# Sequence edits in a minibinder against an SCP2 domain-containing protein

The target was an SCP2 domain-containing protein from Pseudomonadota.

Target sequence: MPSATDLIQQLPTAFDAAAAAGTECTIQFNVSEPMHLLIRNGHCEAKRGSAASPDVSLTMDDADFVALMTGELNGMSAFMTGKLTVDGDLMLAQRLTQWFEAGKLG

Starting binder: SSPGERARRAALRAALAQAKQDLQILKDFIKQAKRALKAMKRDMRENGKKMSKREQREAKQDYQPALNAMEQAIRKKKITKRKIKRLKRQLS

In silico complex, binder last:
């Protein structure tokens, strides 16, 4: 089973630069080992640790995060039931679902 | 048309495409949020008699962020619709 860290590290390989065109942002994942994504000029990098000023922070238990990324947990359900907490730019959080091909993770 | 005008129109088309994607994202979010809230209200009504007052209050507090997010999405949807109309007019 892939870990939350493994899945986040895979996100750059699933990144759709055309879908995210013109966007520069930092996305924080507050899982057990915090990580963040840097998106700039059509590139996406995964970094360990906490970003100083993320545009949006997503907080979730590792098991729930893995279930979300593998399609076992619905994102809206996770948000509505408090399994996923979003702090910051909520519209950015919604847009990012369009930037990554779910079939390339796992 | 001039190279500058072609670049301007290309930028307008890209902005329009993004706004249309945003609108669809917002519509889907609102639809799913309304369904989830309706289901949560039904569940609260059916199970409320089995819960303490504290448990009932905590359950209601759990979906307040979702209500706020849905209201923000509705406002953003209206703004996005107006943006789409403006961009289409500029391209006509």

All structures and binding changes described here were computed, not measured.

## Trial 1: Asp22→Ala

Asp22, in the binder's first helix, became alanine. Its contacts were unknown, because the starting design, the initial baseline, could not be placed reliably on the target. The edit weakened predicted binding. The variant's placement was also uncertain, so no contact explained the loss.

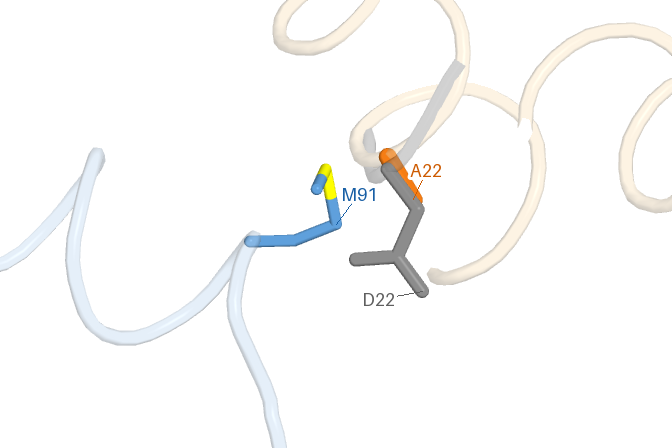
Asp22→Ala near target Met91, with the old side chain in gray, the new in orange and the target residue in blue. These views use one predicted model apiece and draw its polar contacts as dashes; the text follows the consensus of the predictions, so the two can differ.

## Trial 2: Asp22→Gly

The same aspartate became glycine. This edit amounted to a downgrade in predicted binding. No dependable binding mode emerged, although glycine's flexibility may have destabilized the helix.

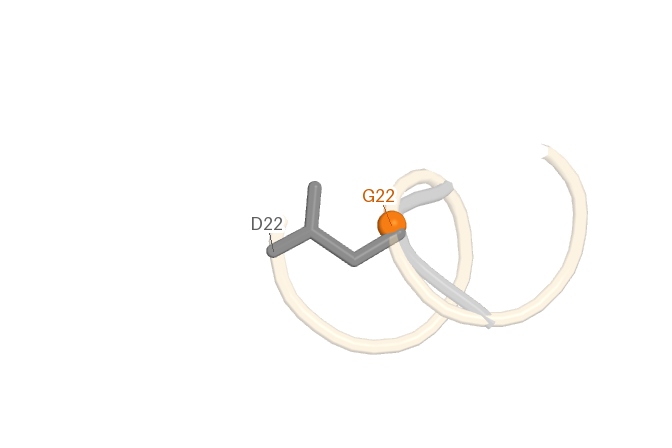
Asp22→Gly, with no target residue near enough to be drawn.

## Trial 3: Phe29→Ile/Ala33→Tyr

Two first-helix residues, neither with assignable contacts, changed together: Phe29 to isoleucine and Ala33 to tyrosine. With both applied, modelled binding was reduced. The complex remained too uncertain to suggest a cause.

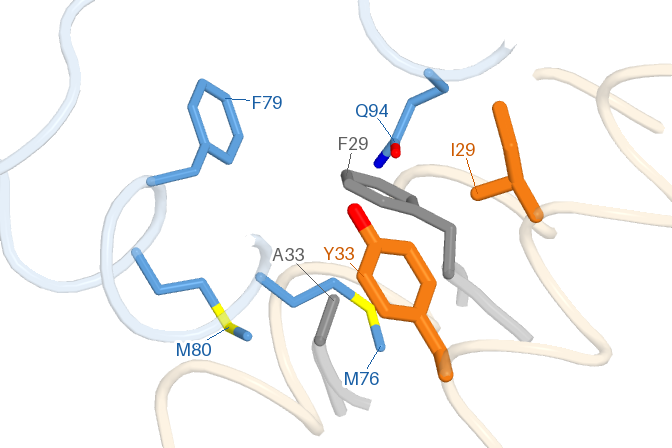
Phe29→Ile/Ala33→Tyr with target Met76, Phe79, Met80 and Gln94.

## Trial 4: Ala36→Asp

Ala36, also in the first helix and without known contacts, became aspartate. The edit greatly improved predicted binding and entered the baseline. The binder now took up a defined position, with Asp36 against target Met80. A carboxylate is not an obvious partner for methionine, so the edit may have acted indirectly, by favoring one arrangement of the helices on the target.

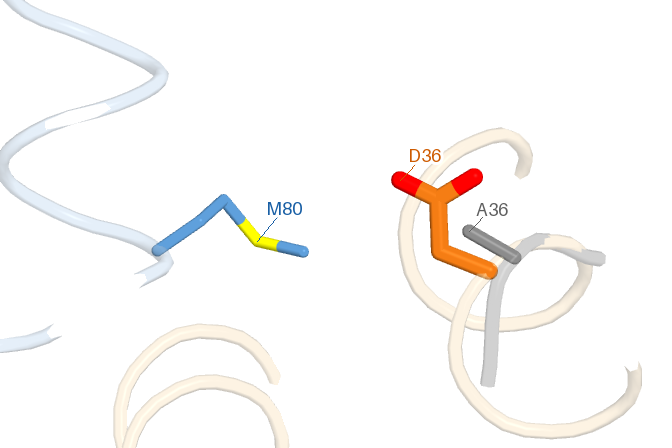
Ala36→Asp with target Met80.

## Trial 5: Leu26→Ala

Leu26, which rested on target Met91 from the first helix, was shortened to alanine. This was a major downgrade to predicted binding. The binder lost its defined position, suggesting that it depended on leucine's hydrophobic contact with the methionine.

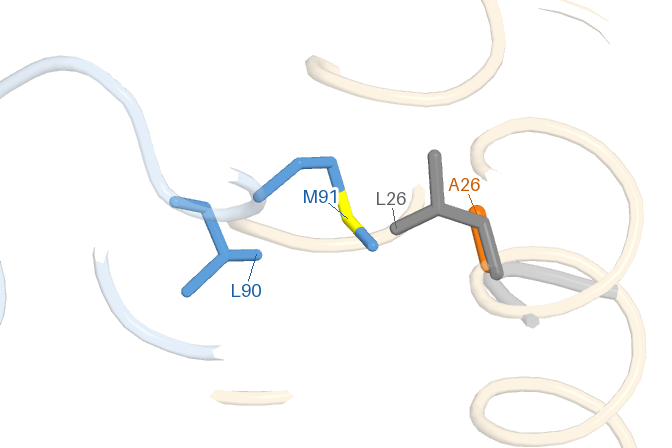
Leu26→Ala with target Leu90 and Met91.

## Trial 6: Ala33→Trp

Ala33, which lay against target Met80, became tryptophan. With this edit applied, computed binding was sharply reduced. No reliable complex was obtained, probably because an indole ring could not fit the space occupied by a methyl group.

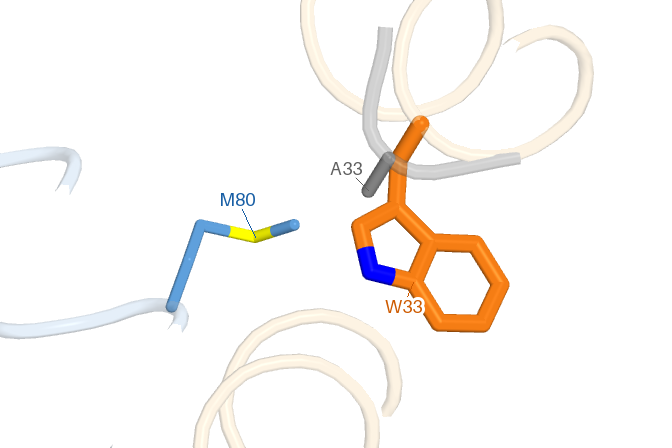
Ala33→Trp with target Met80.

## Trial 7: Gln72→Ile

Isoleucine replaced Gln72, a second-helix residue that touched target Phe79 and hydrogen-bonded to the backbone of target Val86. The edit greatly weakened predicted binding, and the binder's placement became uncertain. Isoleucine's side chain cannot form hydrogen bonds, so a likely cause was the loss of this polar anchor.

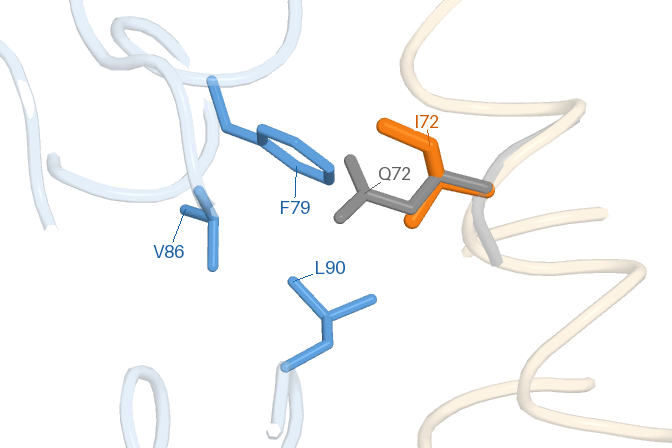
Gln72→Ile with target Phe79, Val86 and Leu90.

## Trial 8: Asp22→Tyr/Leu26→Tyr

Tyrosines replaced Asp22 and Leu26. Both had contacted target Met91, and Asp22 had also formed a salt bridge with target Arg95. The pair proved a large downgrade to modelled binding. The binder sat differently, with Tyr22 on target Leu90 and Tyr26 on target Phe79 and Met80. The lost charge, the added bulk or both may have displaced it.

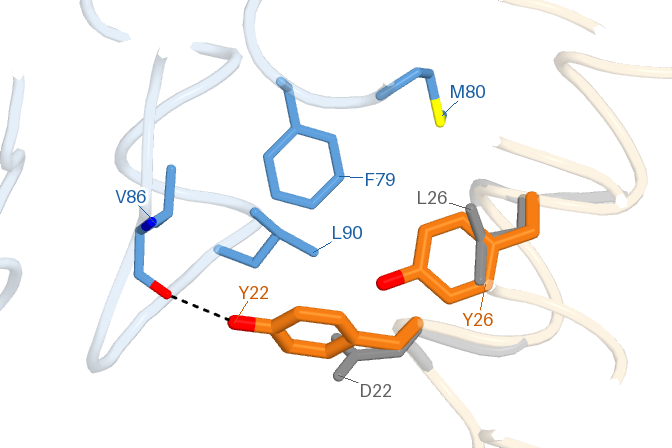
Asp22→Tyr/Leu26→Tyr with target Phe79, Met80, Val86 and Leu90.

## Trial 9: Ala66→Tyr

Ala66, in the second helix, became tyrosine. The alanine had nestled against target Met80, with a hydrogen bond joining their backbones. With tyrosine in place, expected binding was much reduced, and no clear binding mode remained. Such a close backbone approach presumably left no room for a ring.

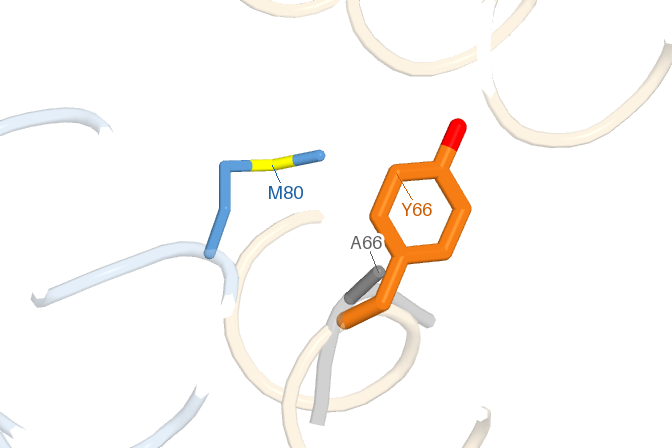
Ala66→Tyr with target Met80.

## Trial 10: Gln64→Arg/Pro65→His

In the second helix, Gln64 became arginine and Pro65 became histidine. The glutamine had made no consistent contact, whereas the proline had touched target Thr81 and Gly82. The pair improved predicted binding and joined Asp36 in the baseline. His65 kept proline's partners, and Arg64 found no lasting one, so the contacts did not explain the gain. Removing proline may have relaxed the helix, but neither edit was tested alone.

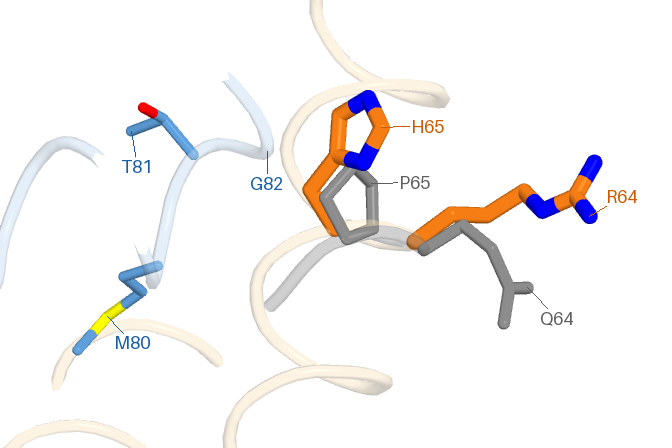
Gln64→Arg/Pro65→His with target Met80, Thr81 and Gly82.

## Trial 11: Ile25→Phe/His65→Arg

Ile25, a first-helix contact of target Met91, became phenylalanine, while His65, beside target Thr81 and Gly82, became arginine. Together they were a severe downgrade to predicted binding. The binder could no longer be placed with confidence. Crowding around target Met91 was plausible, although the arginine could equally have been responsible.

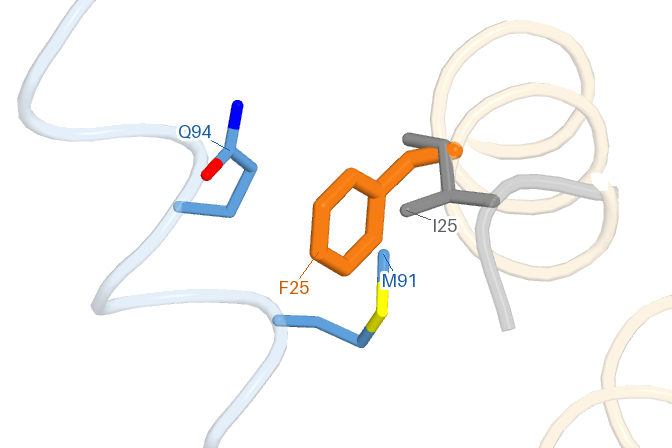
Ile25→Phe with target Met91 and Gln94.

## Trial 12: Lys76→Gln

Glutamine replaced Lys76, a second-helix residue that formed a salt bridge with target Asp89 and touched target Met91. With this edit applied, predicted binding was greatly enhanced, and the variant became the baseline. Gln76 gave up the salt bridge, but hydrogen-bonded to the backbone of target Leu90 and lay against both Leu90 and Met91. A snug neutral amide probably suited this site better than a flexible, charged side chain that is costly to desolvate.

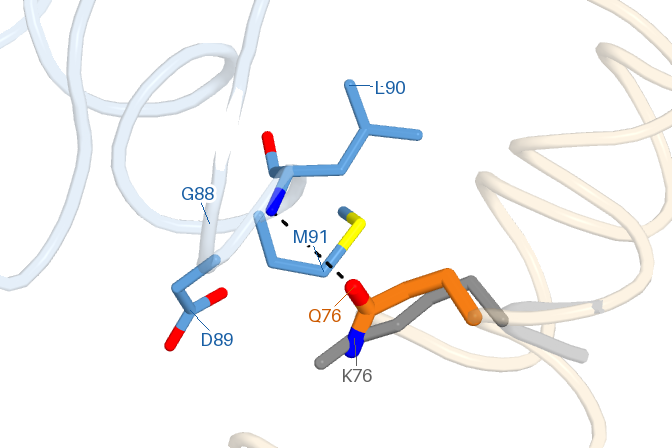
Lys76→Gln with target Gly88, Asp89, Leu90 and Met91.

## Trial 13: Gln18→Lys

Gln18, which leaned on target Arg95 from the first helix, became lysine. The edit had essentially no effect on predicted binding and was not retained. Lys18 brought a positive charge close to the arginine, but solvent may have screened the repulsion.

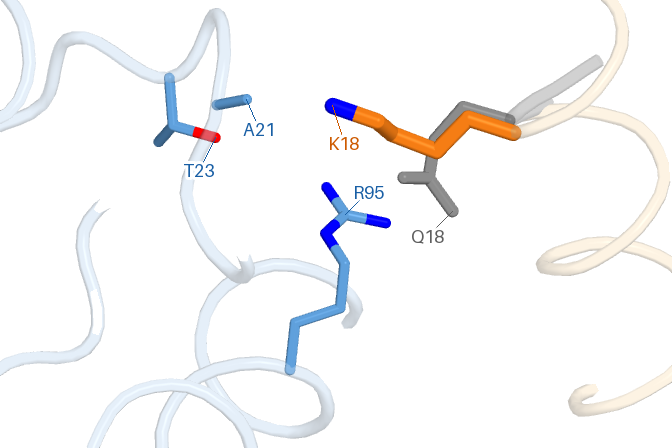
Gln18→Lys with target Ala21, Thr23 and Arg95.

## Trial 14: Gln18→Arg/His65→Phe

Gln18, next to target Arg95, became arginine, and His65, on target Thr81 and Gly82, became phenylalanine. The pair was roughly neutral for computed binding, and the baseline stood. Arg18 touched target Arg95 despite their like charges, and Phe65 kept histidine's contacts. Both positions seemed tolerant, though opposing effects could have cancelled.

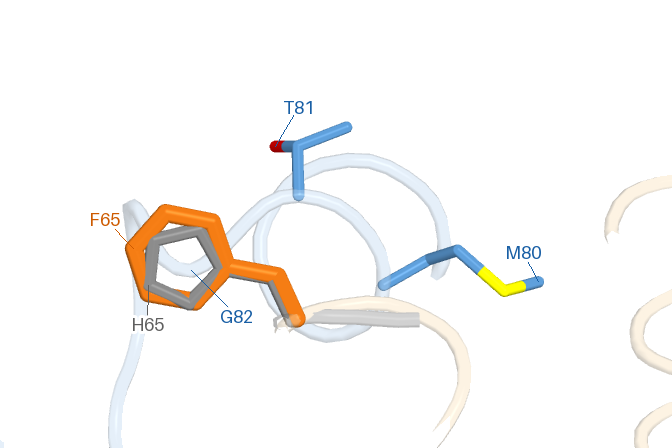
His65→Phe with target Met80, Thr81 and Gly82.

## Trial 15: Ala33→Lys/Ala69→Leu

Ala33, against target Met80, became lysine, and Ala69, facing target Phe79 from the second helix, became leucine. With both applied, modelled binding was strongly reduced, and the binder had no settled position. Overpacking was the likely reason, as with tryptophan at position 33, but the share of each edit was unknown.

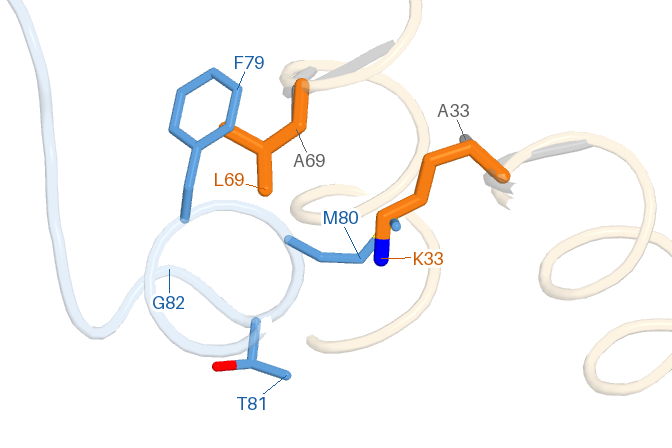
Ala33→Lys/Ala69→Leu with target Phe79, Met80, Thr81 and Gly82.

## Trial 16: Leu26→Gly

Leu26, still resting on target Met91, became glycine. The edit weakened predicted binding. Gly26 made no persistent contact, again pointing to a need for hydrophobic packing here. The loss was milder than with alanine, perhaps because this baseline had additional support from Gln76.

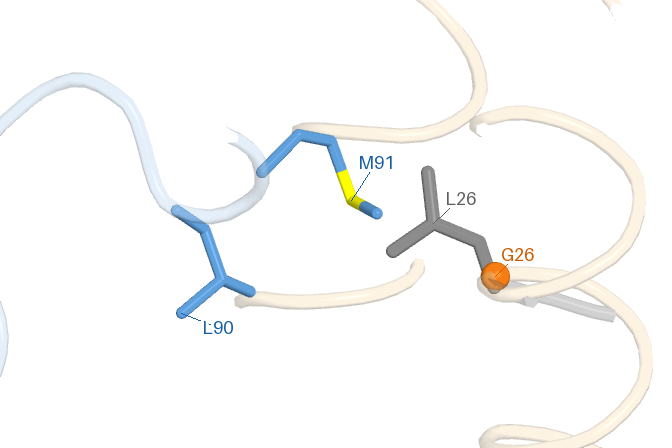
Leu26→Gly with target Leu90 and Met91.

## Ala36→Asp/Gln64→Arg/Pro65→His/Lys76→Gln

The best design carried these four edits. Its predicted binding was far better than that of the starting design, and its interface was modelled with confidence.

Final binder: SSPGERARRAALRAALAQAKQDLQILKDFIKQAKRDLKAMKRDMRENGKKMSKREQREAKQDYRHALNAMEQAIRQKKITKRKIKRLKRQLS

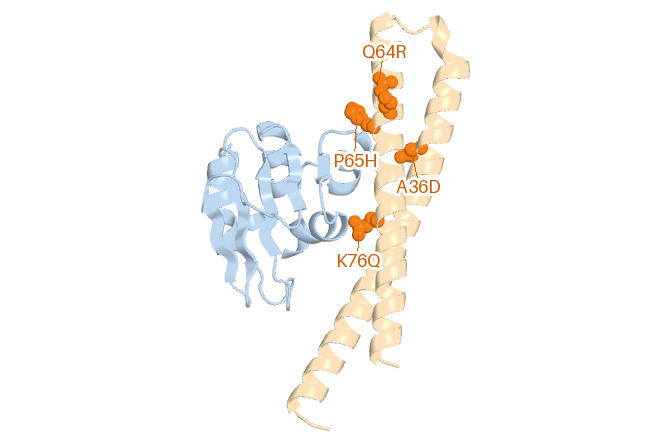
The final complex, with the target in pale blue, the binder in pale orange and the side chains that differ from the start as orange spheres.

The predictions favored two helices covering the target's hydrophobic patch. Binder Ile25 and Leu26 supplied aliphatic contacts to target Met91, while binder Phe29 spanned target Met76, Phe79 and Met80. Small side chains were preferred at binder positions 33, 66 and 69, where alanines closely approached target Phe79 or Met80.

The favored polar contacts ran from binder Gln72 and Gln76 to the backbones of target Val86 and Leu90, respectively, and from binder Asp22 to target Arg95. Binder Asp36 brought a large predicted gain, although it was not among the final contacts. Arg64 and His65 were favored as a pair, and position 18 tolerated a positive charge.

The predictions argued against shortening binder Leu26, removing the charge of Asp22, replacing the amide of Gln72 with a hydrophobic group, or adding bulk at the interface alanines.